# Fitting a Minibinder to a Sigma-70 Region 4 Domain Protein

The surface covered by the binder is mostly helical, with exposed nonpolar side chains bordered by charged ones. It belongs to an RNA polymerase sigma-70 region 4 domain-containing protein from Actinomycetes. The binder has 88 residues, forming two helices joined by an acidic loop.

Target sequence: MDEDEFERVHHDPDPIRRAKRSTALIETYMGRVAELSRLRKEAIEQAHDDGGMSYTEIAAALGITKGRITQIRSQSTPSS

Starting binder: KSEKEKLLKEIKELLKKNQRLAKRLDKLEKEVFGDDDDDDDDDDDDDDDDDDGADDKWLKKLFKKMRKLLKSAWKDLEKLAKKVLKKG

Predicted starting complex, target first:
């Protein structure tokens, strides 16, 4: 569905401009994914701190492992 | 010539940016999906049937497209650099 953006860049006949646009597009999507990752980490912390859920309960609610929760909590996300 | 050197410098800068972005992409993918499956085994035999299906697939497809675009841009820049060096 978002493939129009990738195809518009792919159709650029200038290899320098194509490379610059590719970099910019990738940076844009990487930024969006990084923000979602940060929000996921924050939601986990809020469910624990504000919602009174154990990390084990949070893992079960999200359908992921407790080890995944521990990994998410320990990662330095790009925004901190 | 000065114009050829300027073009090669720009290509070199773009190649460096491409490499740095590829490294950042790898790190982000590890943060999103986990590199080692974090845990070896849980009872994920029958859980996780459809929780991650749609979202996980969409994100993996996005990372694949980004990697493909980076690789394509790298090859284009290398080809252009070779043409510039060959003409000079």
């Amino acid at each position: 569905m978002d493939e129009d953006e990738f195809e518009r860049v792919h159709h650029d006949p200038d290899p320098i401009r194509r490379a610059k646009r590719s970099t910019a597009l990738i940076e844009t999507y990487m930024g969006r994914v990084a923000e979602l990752s940060r929000l996921r980490k924050e939601a986990i912390e809020q469910a624990h701190d504000d919602g009174g859920m154990s990390y084990t309960e949070i893992a079960a609610a999200l359908g992921i492992t407790k080890g995944r929760i521990t990994q998410i909590r320990s990662q330095s996300t790009p925004s901190s | 010539k000065s114009e050829k050197e300027k073009l090669l410098k720009e290509i070199k800068e773009l190649l460096k940016k491409n490499q740095r972005l590829a490294k950042r992409l790898d790190k982000l993918e590890k943060e999103v999906f986990g590199d080692d499956d974090d845990d070896d085994d849980d009872d994920d035999d029958d859980d996780d049937d459809d929780d991650d299906g749609a979202d996980d697939k969409w994100l993996k497809k996005l990372f694949k497209k980004m990697r493909k675009l980076l690789k394509s841009a790298w090859k284009d820049l290398e080809k252009l650099a070779k043409k510039v060096l060959k003409k000079g």

Nothing here is measured in a laboratory: the structures are predicted, and each effect is judged by a computed score. Every mutant is made from, and compared with, the best design so far.

## Mutant 1

With serine in place of Glu31, lysine in place of Asp42 and phenylalanine in place of Leu69, the binder comes out behind in the prediction. Leu69 lies against the target's Phe6, Ser22 and Ile26, whereas the ring reaches only Phe6. Position 31 also loses its backbone hydrogen bond to the target's Arg40, so the cause may be shared.

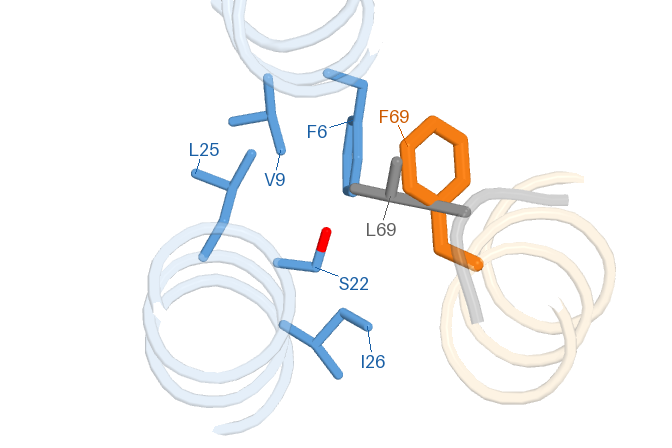
Phenylalanine in place of Leu69 near target Phe6, Ser22 and Ile26, with the old side chain gray, the new one orange and target residues blue. Dashes in these pictures mark polar contacts in a single prediction; the description keeps to bonds found in a majority of the models.

## Mutant 2

Leucine in place of Asp52 is predicted to be advantageous, and is carried forward. This loop position makes no steady contact before or after, so the benefit is probably indirect. Contacts shift elsewhere: the binder's Asp56 gains a salt bridge to the target's Arg40, replacing backbone hydrogen bonds from Glu31 and Val32.

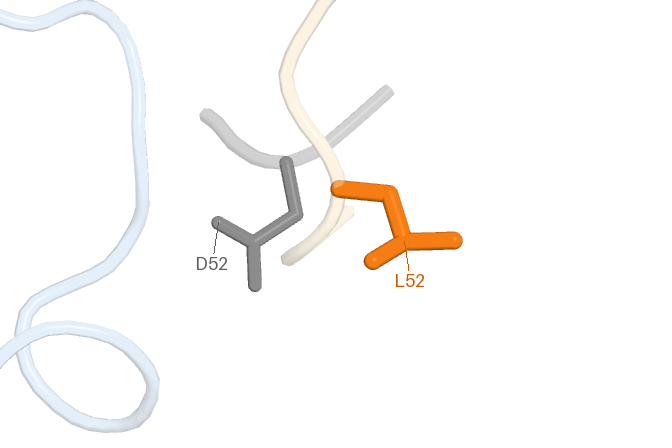
Leucine in place of Asp52, with the old binder laid onto the new pose and no target residue close enough to draw.

## Mutant 3

Isoleucine in place of Leu25, lysine in place of Phe63 and tyrosines in place of Leu70 and Leu77 are together strongly disfavored by the calculation. The original side chains meet the target's Met30, Val33, Ile26 and Ala19, respectively. No reliable pose emerges, but adding a charge and two bulky rings plausibly disrupts this nonpolar face.

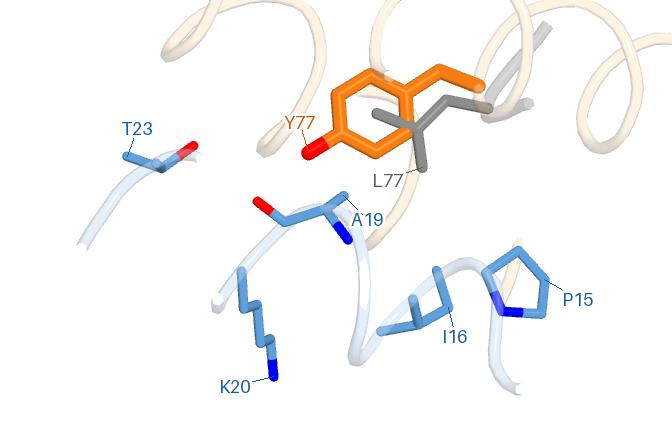
Tyrosine in place of Leu77, laid onto the earlier pose near target Ile16, Ala19 and Lys20.

## Mutant 4

Lysines in place of Leu28 and Glu31, with asparagine in place of Leu69, give a design inferior by the score. Leu28 covers the target's Met30, Val33 and Ala34, a patch that lysine only grazes. Asparagine keeps just Phe6 of Leu69's target partners. Both polar replacements probably leave nonpolar surface poorly covered.

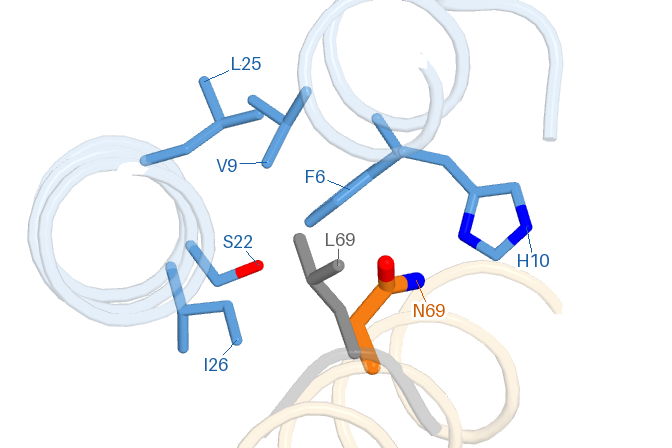
Asparagine in place of Leu69, with target Phe6, Val9, Ser22 and Ile26.

## Mutant 5

Glutamine in place of Val32, asparagine in place of Asp36, tryptophan in place of Leu62 and histidine in place of Lys65 are predicted to be very damaging. Gln32 hydrogen-bonds to the target's Ser37 and Gln75 but gives up Arg68. Positions 62 and 65 both lose the target's Phe6. Tryptophan reaches Val33 instead, perhaps displacing the binder's Phe63, which loses that contact.

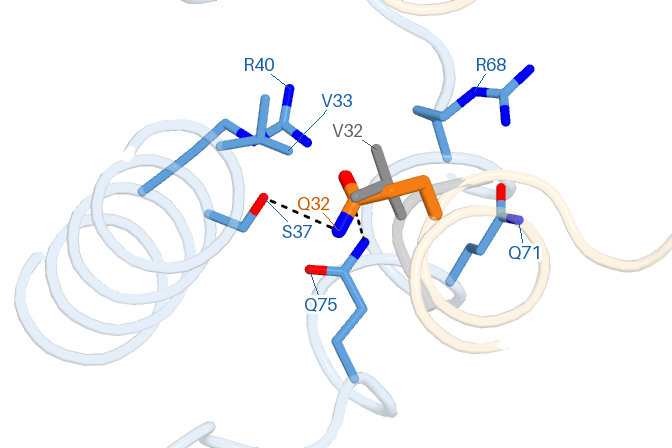
Glutamine in place of Val32, with target Ser37, Arg68 and Gln75.

## Mutant 6

Lysine in place of Gln19, glutamate in place of Asp47, arginine in place of Lys65 and serine in place of Leu80 come out ahead in the prediction. All four are kept. Positions 19 and 47 lack steady contacts, Arg65 still rests on the target's Phe6, and Ser80 retains Ile16 but loses Pro15. The binder's Ile11 and Asp76 pick up Ile16 and Pro15, respectively, but the contacts do not clearly explain the gain.

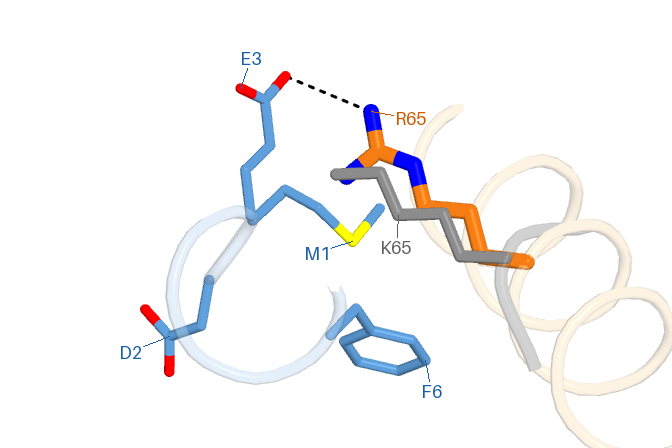
Arginine in place of Lys65, with target Glu3 and Phe6.

## Mutant 7

Alanine in place of Lys87 is predicted to be tolerated, with essentially no effect. Neither side chain makes steady contact from this position near the binder's end. The best design so far keeps lysine.

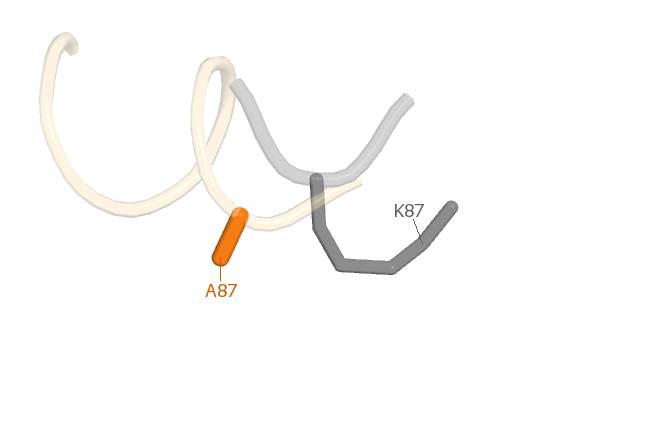
Alanine in place of Lys87, with no target residue close enough to draw.

## Mutant 8

The calculation disfavors tyrosines in place of Asp51 and Arg65, combined with serine in place of Leu69. The tyrosines find the target's Thr65 and Glu3, respectively, but Tyr65 leaves Phe6, and little Ser69 loses Val9, Ser22 and Ile26. The binder's Leu62 and Met66 also slip off Phe6, suggesting that new peripheral contacts cannot repay the lost packing.

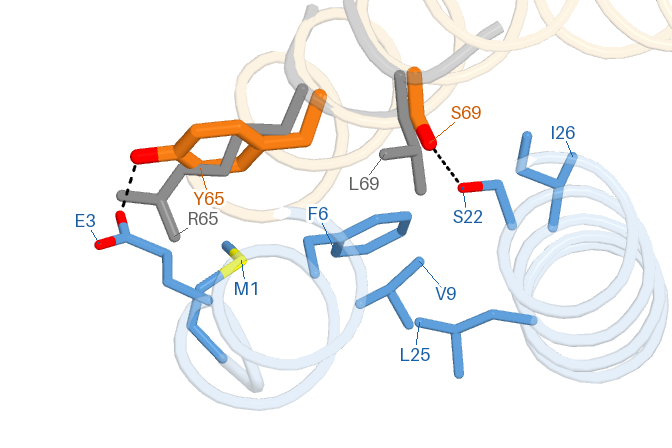
Serine in place of Leu69 and tyrosine in place of Arg65, with target Glu3, Phe6 and Ile26.

## Mutant 9

Glutamine in place of Asp56 is inferior by the score. From the second helix, aspartate forms salt bridges with the target's Arg40 and Arg68; neutral glutamine merely brushes Ile64. The binder's Glu31 gains backbone hydrogen bonds to both arginines, but these apparently cannot substitute for the charge pairing.

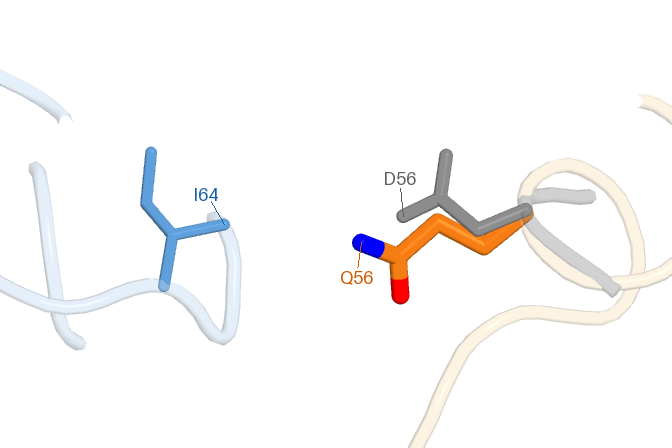
Glutamine in place of Asp56 near target Ile64, with the old binder laid onto the new pose.

## Mutant 10

Serine in place of Glu31, leucine in place of Phe33, glutamate in place of Asp51 and phenylalanine in place of Leu70 leave the binder behind in the prediction. Position 31 loses its hold on the target's Gln75 and Pro78, Leu33 scarcely reaches Arg68, and Phe70 hardly meets Ile26. Any of these losses could contribute.

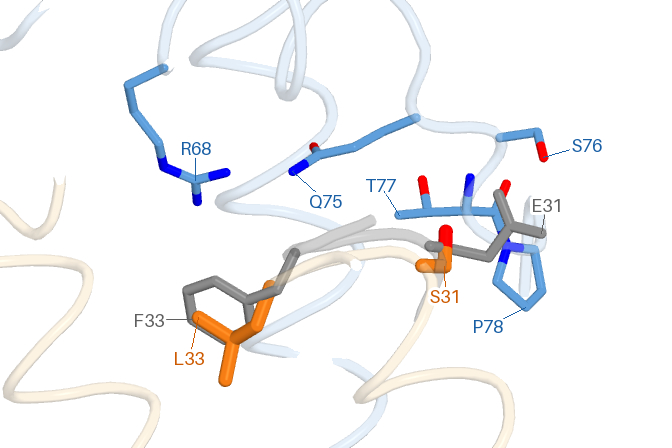
Serine in place of Glu31 and leucine in place of Phe33, with target Arg68, Gln75 and Pro78.

## Mutant 11

Tyrosines in place of Glu10 and Leu28, methionine in place of Phe33 and proline in place of Asp76 are heavily disfavored by the calculation. Salt bridges to the target's Lys20 and Arg18 disappear, although Tyr10 hydrogen-bonds to Lys20. Tyr28 loses the target's Met30 and Ala34, and Met33 only skims Arg68. Proline may also distort the second helix.

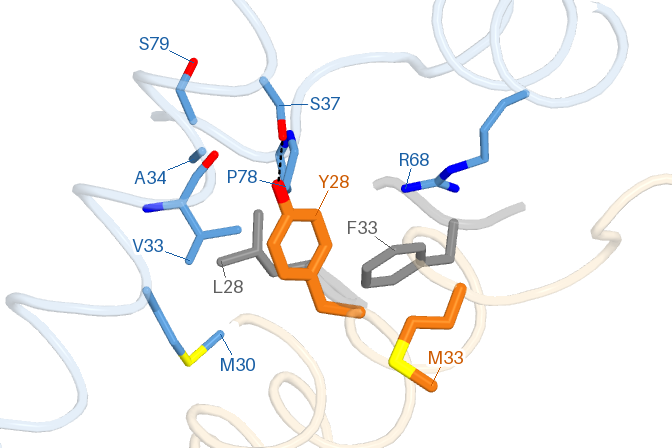
Tyrosine in place of Leu28 and methionine in place of Phe33, with target Met30, Val33 and Arg68.

## Mutant 12

Glutamine in place of Lys17, aspartate in place of Gly53 and isoleucine in place of Val84 are predicted to be damaging. Gln17 largely gives up lysine's packing on the target's Thr23, and position 84 has no steady partner. Asp53 gains the target's Ile64, though losing glycine may restrict the loop.

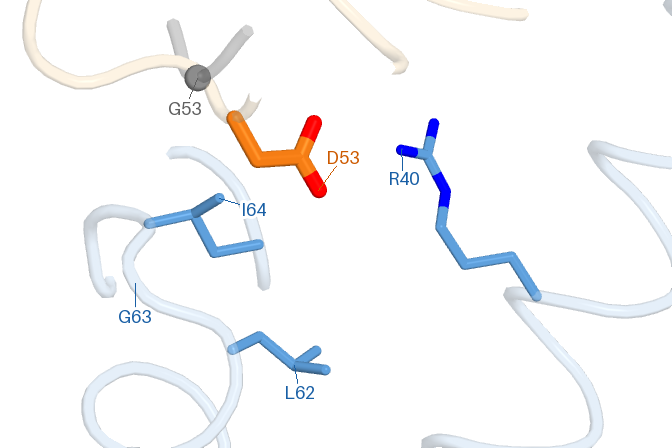
Aspartate in place of Gly53, with target Gly63 and Ile64.

## Mutant 13

With arginine in place of Glu10, tyrosine in place of Arg24 and leucine in place of Trp58, the design is far inferior by the score. The first helix loses its salt bridges to the target's Lys20 and Glu27, and Arg10 may even repel Lys20. Position 58 has no steady contact either way.

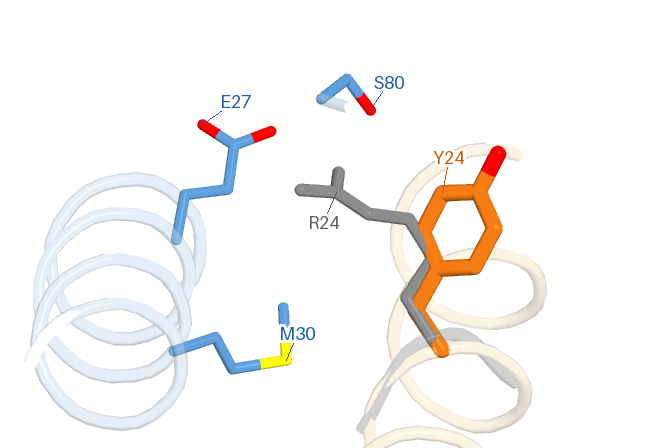
Tyrosine in place of Arg24, with target Glu27 and Met30.

## Mutant 14

Phenylalanine in place of Arg24 comes out behind in the prediction. The salt bridge to the target's Glu27 is exchanged for packing on Met30, which the binder's Leu21 then loses. This lone change suggests that charge serves here better than a ring.

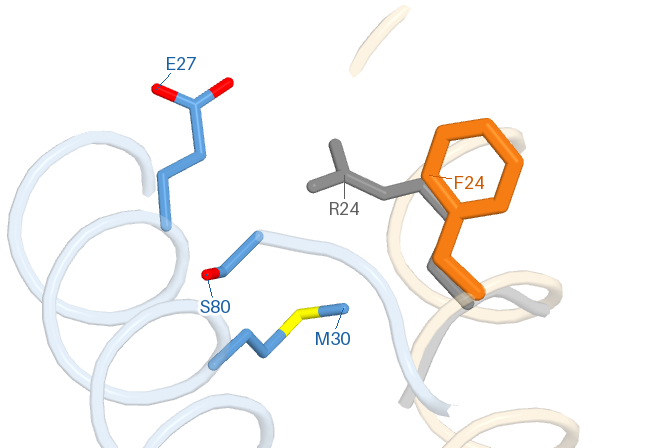
Phenylalanine in place of Arg24, with target Glu27 and Met30.

## Mutant 15

Alanine in place of Phe33, leucine in place of Ala73 and valine in place of Ser80 are predicted to be severely damaging. Ala33 is too short to pack on the target's Arg68, and Val80 trades Ile16 for Pro15. Leu73 adds the target's Ser22 to Ala19, but its bulk may wedge the helices apart.

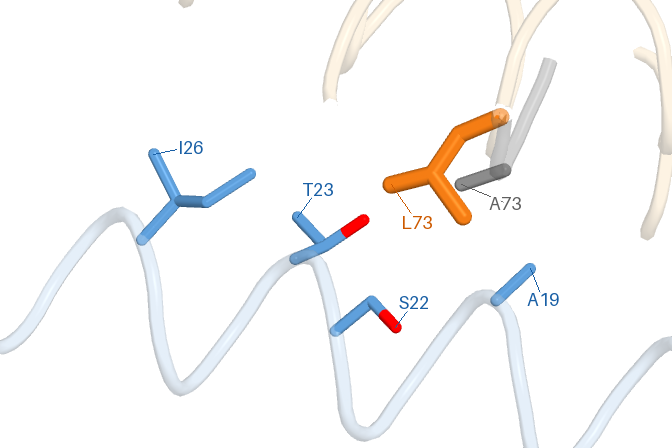
Leucine in place of Ala73, with target Ala19 and Ser22.

## Mutant 16

Isoleucine in place of Leu25, glycine in place of Asp51 and methionine in place of Trp58 are favored by the calculation, and are kept. Ile25 reaches the target's Ile26 as well as Met30, so it probably does not explain mutant 3 by itself. Gly51 forms a backbone-to-backbone hydrogen bond with the target's Thr65, perhaps helped by its flexibility, and neighboring Leu52 settles on Arg68. Met58 makes no steady contact. Which change matters most is unresolved.

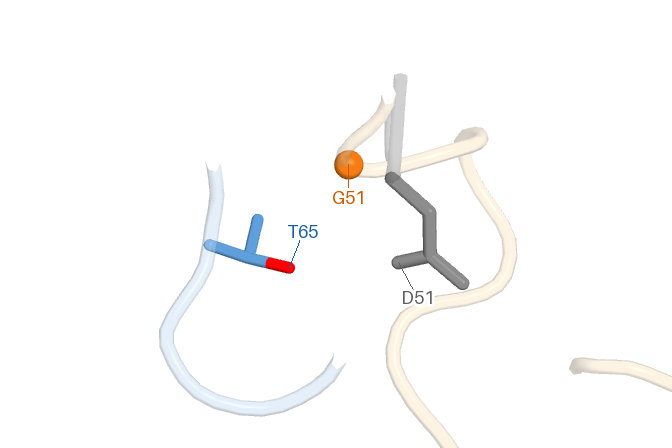
Glycine in place of Asp51, with target Thr65.

## What the target asks of a binder

Mutant 16, which inherits the changes of mutants 2 and 6, is the best overall. It is far superior to the start by the score, with a confidently predicted interface.

Final binder: KSEKEKLLKEIKELLKKNKRLAKRIDKLEKEVFGDDDDDDDDDDDDEDDDGLGADDKMLKKLFKRMRKLLKSAWKDLEKSAKKVLKKG

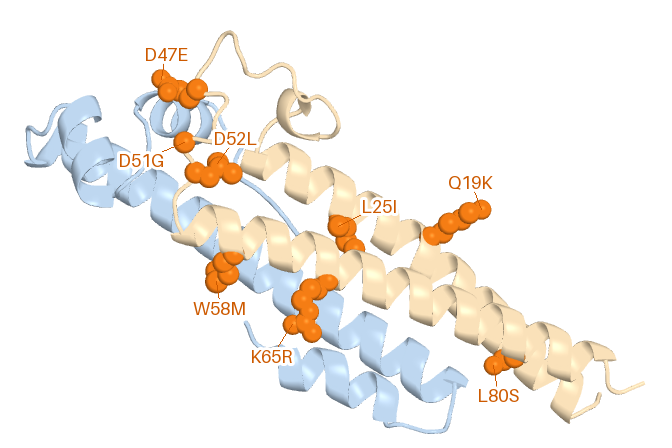
The final complex, with the target pale blue, the binder pale orange and side chains that differ from the start as orange spheres.

The predictions favor a continuous nonpolar face over the target's Phe6, Ala19, Ile26, Met30 and Val33. The binder supplies leucines at 21, 28, 62, 69, 70 and 77, together with Ile25, Met66, Phe63 and a small Ala73. At the border, they favor complementary charges: Asp56 for the target's Arg40 and Arg68, and Arg24 for Glu27, each supported by a single change. Evidence is less direct for the binder's Glu10 and Asp76 opposite Lys20 and Arg18, its Phe33 on Arg68 and its Gly51 beside Thr65.

The calculation disfavors losing these charges and, in combined changes, putting polar residues or bulky rings at positions 28, 69 and 70. An added contact is a poor bargain when it costs a salt bridge or established packing.